User: My target is ubiquitin-like protein 3 from Mortierellaceae, possibly just one domain of it. The site is a patch of strands and adjoining loops.

Target sequence: MADTHTTPAAGSGAGAGAAVDTDMVALTLLLVSGSRTTFTFQANATIEHVKNKVFENWPKEWQDERPASPQSLKILYLGKFLSDGSTLDSNKIQPGATTIVHLTIKAPEQELHGSSKSDSAVK

Starting minibinder, 63 residues: SIEEELKEIKEILIKLIKNLSKEEAREIVKEHLDNFEKENNLKDDPIFISVKSTAKGLLEKKS

The predicted pose of the binder on its target:
């Protein structure tokens, strides 16, 4: 009797079934290579959160392009690079059909002449 | 700056055109360029016009 309480379908209806498709945004991240992967986020997730989740779950097939940090990721949508503090819904990315955005990986700041290798201004 | 963003967008779009189907690439390129033009008021900007022309030319060559 009590055992059936602890495994109840009620628990399944309250939590698991609410993986919340109505509030979940399907975001397809497209690399310049043409490779893509899809992640889901809450509609109110910030772009910063999106970058963190993608970084933590970086696809194995993208290993050659793995960023140094989540901050190296830039998301381009409709000609606009999305601000880290904005949210998916504030950028008009809504639940439902997947939204395709472009994910670019900013190379670490290793601009070679920026490290003053030799006053390269010599020409 | 707008010029640096436009350069980044151009490089991204060129690679997308190369690697996607013609139909997907055309749609994505159009949406990005149209919105970038609108958001930044670049209708008559010669650099933007050049980028748009380059992307259109690459799309036409894909078939």
């Amino acid at each position: 009797m009590a055992d059936t309480h602890t495994t109840p379908a009620a628990g399944s209806g309250a939590g698991a079934g609410a993986a919340v498709d109505t509030d979940m945004v399907a975001l397809t991240l497209l690399l310049v290579s043409g490779s893509r992967t899809t992640f889901t986020f809450q509609a109110n997730a910030t772009i910063e959160h999106v970058k963190n989740k993608v970084f933590e779950n970086w696809p194995k097939e993208w290993q050659d392009e793995r960023p140094a940090s989540p901050q190296s990721l830039k998301i381009l949508y409709l000609g606009k690079f999305l601000s880290d503090g904005s949210t998916l819904d504030s950028n008009k990315i809504q639940p439902g059909a997947t939204t395709i955005v472009h994910l670019t990986i900013k190379a670490p700041e290793q601009e070679l002449h920026g490290s003053s290798k030799s006053d390269s201004a010599v020409k | 700056s707008i010029e640096e963003e436009l350069k980044e967008i151009k490089e991204i779009l060129i690679k997308l055109i190369k690697n996607l189907s013609k139909e997907e690439a055309r749609e994505i390129v159009k949406e990005h360029l149209d919105n970038f033009e609108k958001e930044n008021n670049l209708k008559d900007d010669p650099i933007f016009i050049s980028v748009k022309s380059t992307a259109k030319g690459l799309l036409e060559k894909k078939s």

How do they meet?

Expert: All structures and binding outcomes here are computed, not measured. The binder's first helix lies against target V32, L76 and F81, while its second reaches target R36, L78 and G79. Each design is compared with the parent sequence, the best one so far.

User: What does E to Y at position 3 do?

Expert: It is computed to be favorable and enters the parent sequence. Neither side chain at this first-helix position keeps a steady hold on the target, so contacts don't explain the gain.

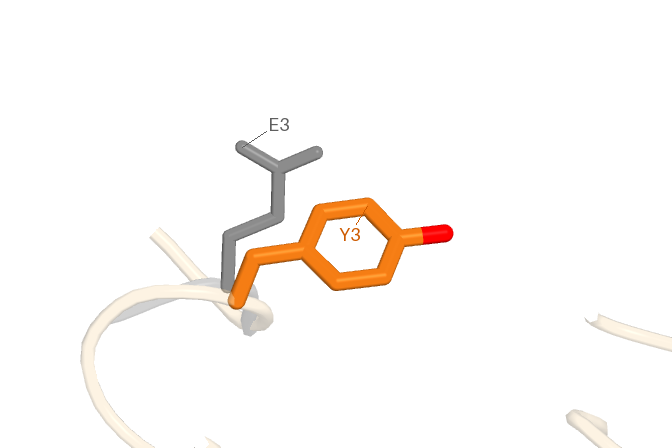
E to Y at position 3, with the old side chain gray and the new one orange; target residues, blue in these close-ups, are too distant to appear. Throughout, dashed lines are the polar contacts of just the one model drawn; the discussion ignores those that don't recur across predictions.

User: And F to W at position 36, in the second helix?

Expert: That is computed to be strongly unfavorable. Binder F36 only grazes target G79, whereas tryptophan rests against it and hydrogen-bonds to its backbone. Binder H32 also gains a hydrogen bond to target H102. The larger ring may fit poorly despite these additions.

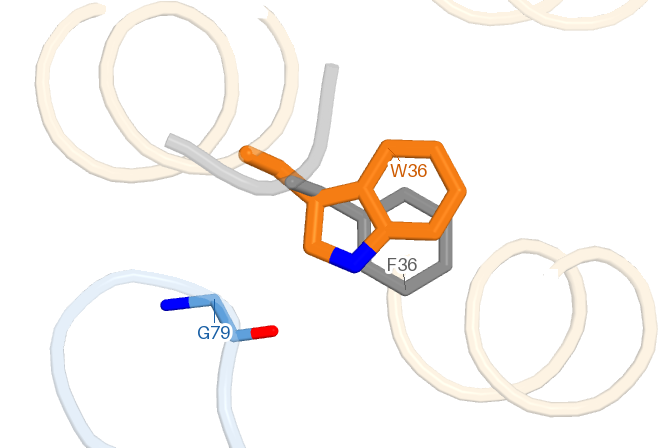
F to W at position 36, with target G79.

User: What about I to H at position 28 with N to G at position 35?

Expert: The pair is computed to be strongly favorable, and both substitutions are carried forward. Position 28, in the second helix, shifts from target H102 to the hydrophobic L30 and I100. Glycine gives up asparagine's hydrogen bond to the target L78 backbone. Meanwhile, binder H32 leaves L78, meets target Y77 and hydrogen-bonds to the G79 backbone. The helix may settle better, but neither substitution can be credited alone.

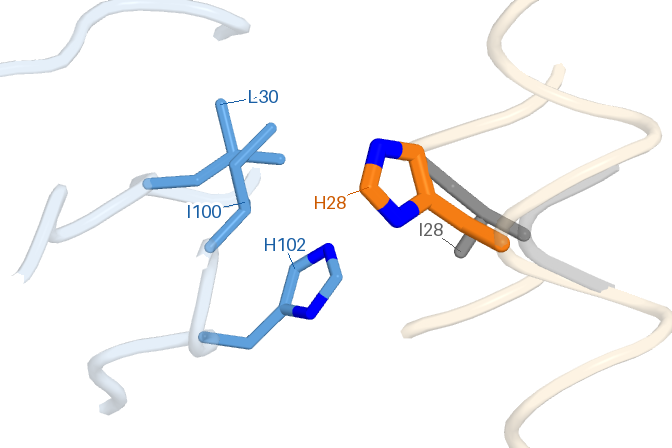
I to H at position 28, with target L30, I100 and H102.

User: Then G to V at position 35?

Expert: Valine is computed to be highly unfavorable. It touches target L78 more fully than glycine, and binder H32 returns to L78. However, binder E5 loses target F81, and binder E24 loses its salt bridge to target R36. A branched side chain here may nudge the whole binder aside.

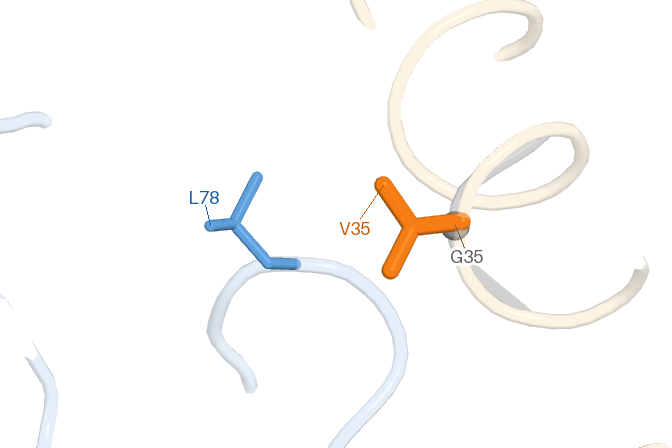
G to V at position 35, with target L78.

User: How does K to P at position 15 fare?

Expert: The computed effect is unfavorable. Both residues lie against target V32, so the cost may come from proline disturbing the first helix, since it lacks a backbone NH for hydrogen bonding.

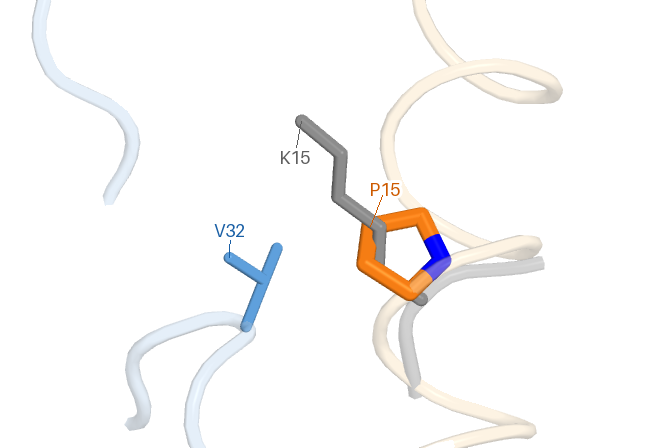
K to P at position 15, with target V32.

User: And F to T at position 36?

Expert: This is computed to be unfavorable. Threonine keeps the contact with target G79 and adds a backbone hydrogen bond, while binder E39 meets target K80. But binder I9 loses G79 and binder E31 loses target L78. As with tryptophan, the added bond seems not to make up for phenylalanine's fit.

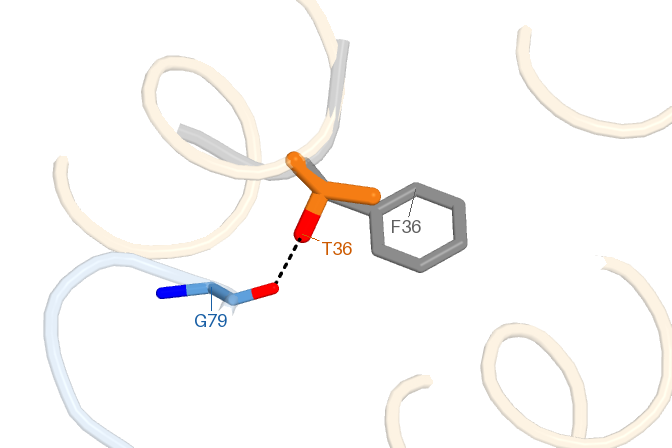
F to T at position 36, with target G79.

User: What happens with N to H at position 19?

Expert: Histidine is computed to be unfavorable. At the end of the first helix, asparagine touches target S33 and hydrogen-bonds to the V32 backbone. Histidine touches both residues without that bond, which likely accounts for the cost.

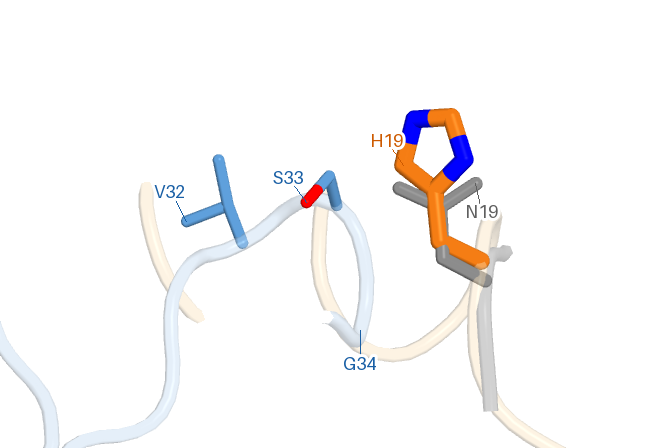
N to H at position 19, with target V32, S33 and G34.

User: Suppose I to L at position 12 comes with E to W at position 39?

Expert: Together they are computed to be unfavorable. Leucine, in the first helix, retains target L76 and T104 but trades F81 for V32 and H102. Tryptophan, in the second, leans on target K80, which glutamate only brushes. Losing F81 may matter, though the two effects can't be separated.

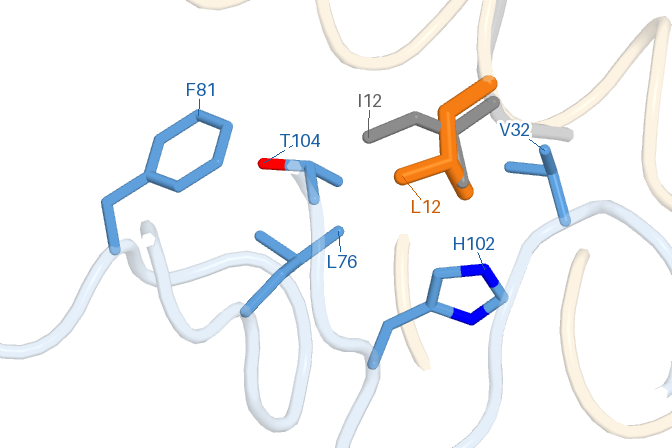
I to L at position 12, with target V32, L76, F81, H102 and T104.

User: What about F to D at position 36?

Expert: It is computed to be very unfavorable. Phenylalanine sits against target G79, but the aspartate design can't be placed reliably, so its contacts are unknown. All three replacements suggest that a nonpolar ring of phenylalanine's size suits this spot.

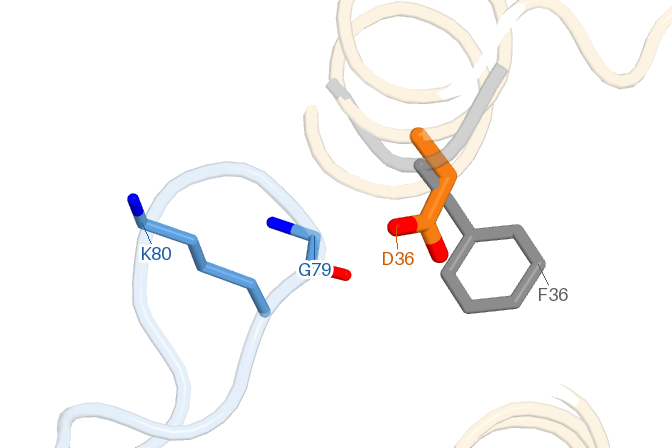
F to D at position 36, with target G79 and K80.

User: And H to Y at position 28?

Expert: Here the computed outcome is strongly unfavorable. Tyrosine still reaches target L30 and I100, but binder I9 loses target G79, and binder H32 loses both target Y77 and its G79 backbone bond. The longer side chain may lever the binder off that loop.

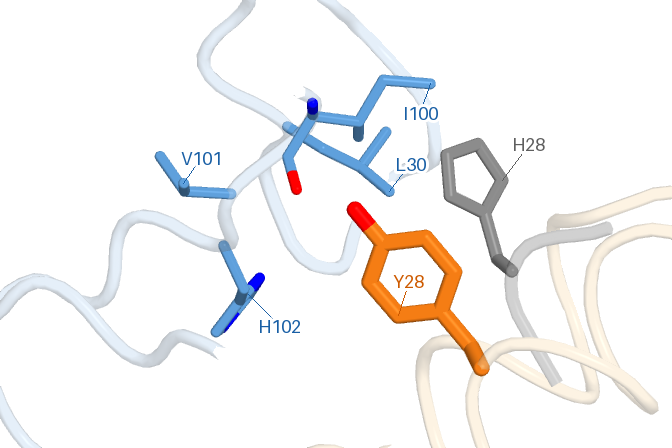
H to Y at position 28, with target L30, I100, V101 and H102.

User: How about N to L at position 19 with E to L at position 31?

Expert: This design is computed to be highly unfavorable. Binder L19 touches target G34 instead of S33 and loses the V32 backbone bond. Position 31, in the second helix, stays on target L78, joined by binder H32. Elsewhere, the E24 salt bridge disappears, and binder L16 and H28 lose target V32 and L30, respectively. This fits a role for asparagine's bond, although either substitution could contribute.

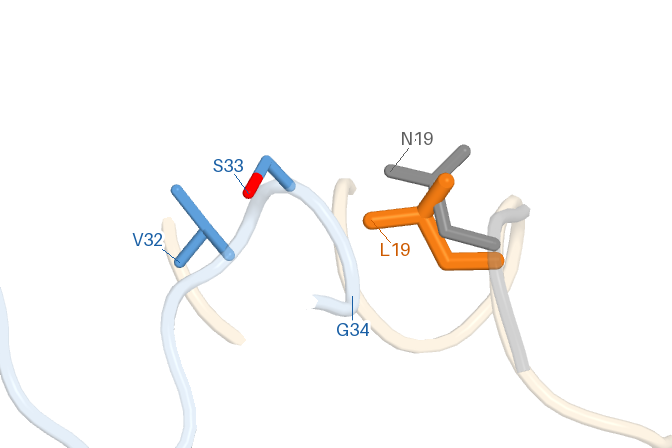
N to L at position 19, with target V32, S33 and G34.

User: What does E to P at position 31 do?

Expert: Proline is computed to be unfavorable. Glutamate lies along target L78, while proline only skims L78 and G79 and may also distort the second helix.

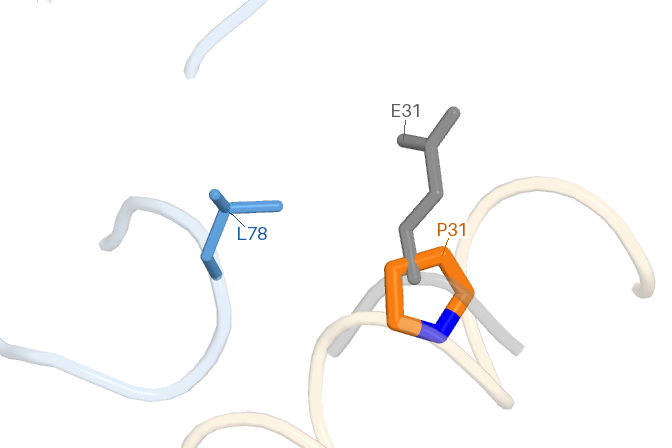
E to P at position 31, with target L78.

User: And E to K at position 8 with E to D at position 24?

Expert: The combination is computed to be unfavorable. Position 8 still touches target F81, but its salt bridge with target K74 becomes a meeting of positive charges. The shorter D24 no longer holds target R36, and binder E5 loses F81. Either lost salt bridge could be responsible.

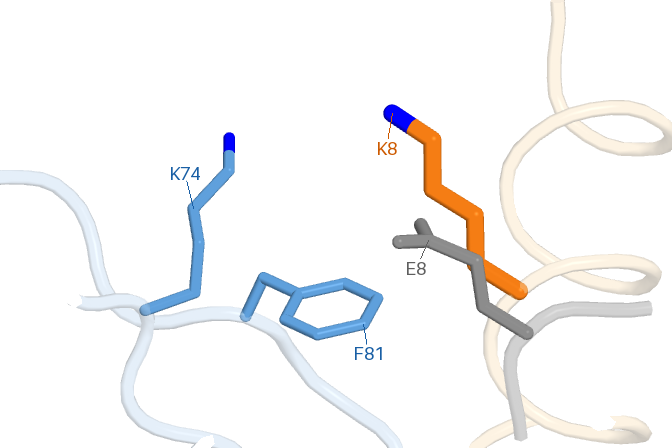
E to K at position 8, with target K74 and F81.

User: What about L to E at position 20 with H to F at position 28?

Expert: A strongly unfavorable result is computed. In the parent sequence, loop residue L20 touches target G34, and H28 touches target L30 and I100. This design has no dependable binding pose, so the cause is uncertain, though trouble with a larger ring at 28 would echo tyrosine.

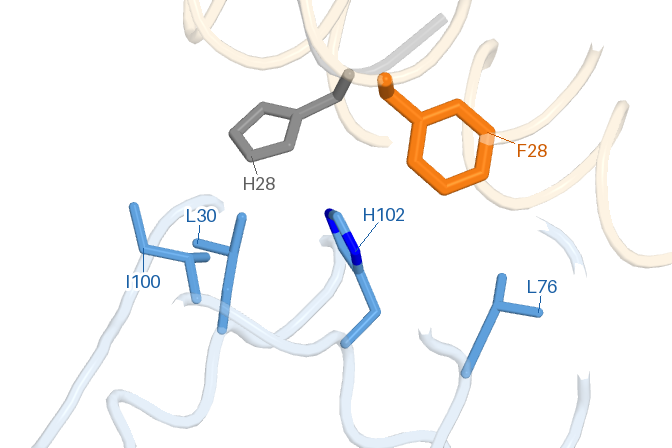
H to F at position 28, laid onto the earlier pose, with target L30, L76, I100 and H102.

User: And H to N at position 32?

Expert: Asparagine is computed to be favorable and joins the parent sequence. It gives up histidine's contacts with target L76 and Y77, keeps the G79 contact and backbone bond, and adds hydrogen bonds to the L78 backbone and H102. A compact amide, able to donate and accept, probably suits these polar groups better.

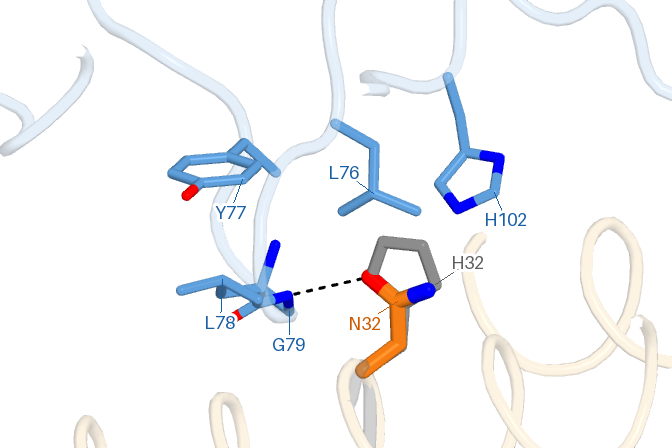
H to N at position 32, with target L76, Y77, L78, G79 and H102.

User: How does I to V at position 9 fare with E to K at position 39?

Expert: The pair is computed to be roughly neutral, and the parent sequence stays. The smaller valine keeps target F81 but loses L76 and G79. Position 39 touches target K80 with either charge. The contacts don't show why these changes cost so little.

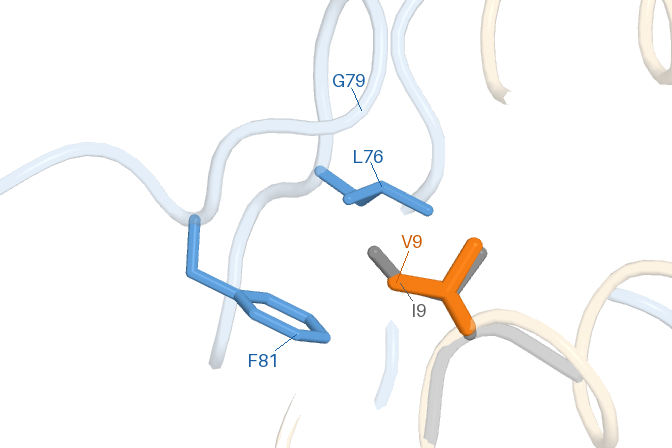
I to V at position 9, with target L76, G79 and F81.

User: Which design is best overall?

Expert: The one with Y3, H28, N32 and G35, which is predicted to bind far better than the start.

Final sequence: SIYEELKEIKEILIKLIKNLSKEEAREHVKENLDGFEKENNLKDDPIFISVKSTAKGLLEKKS

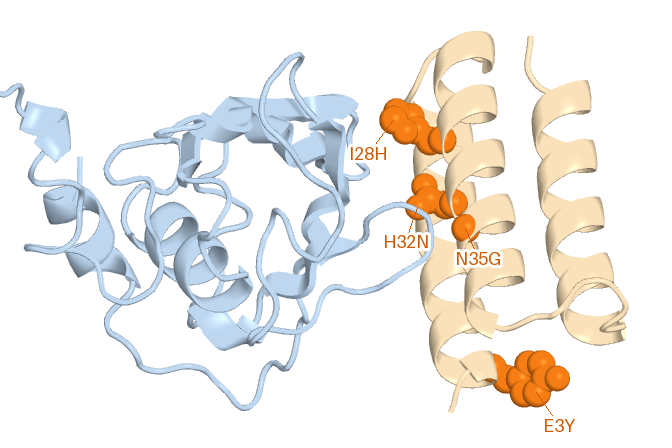
The final complex, with the target pale blue, the binder pale orange and the changed side chains as orange spheres.

User: So what does this target want from a binder?

Expert: The predictions favor hydrophobic binder residues at 9, 12 and 16 over target L30, V32, L76 and F81, flanked by E8 and E24 pairing with target K74 and R36. They favor asparagines at 19 and 32 that hydrogen-bond to the target's loop backbones. Along the second helix, fit seems crucial: histidine at 28 against target L30 and I100, glycine at 35 near L78, and phenylalanine at 36 against G79.

They disfavor larger rings at 28 and 36, small polar residues at 36, valine at 35 and prolines within the helices. An extra contact is not enough, especially when others are lost across the interface.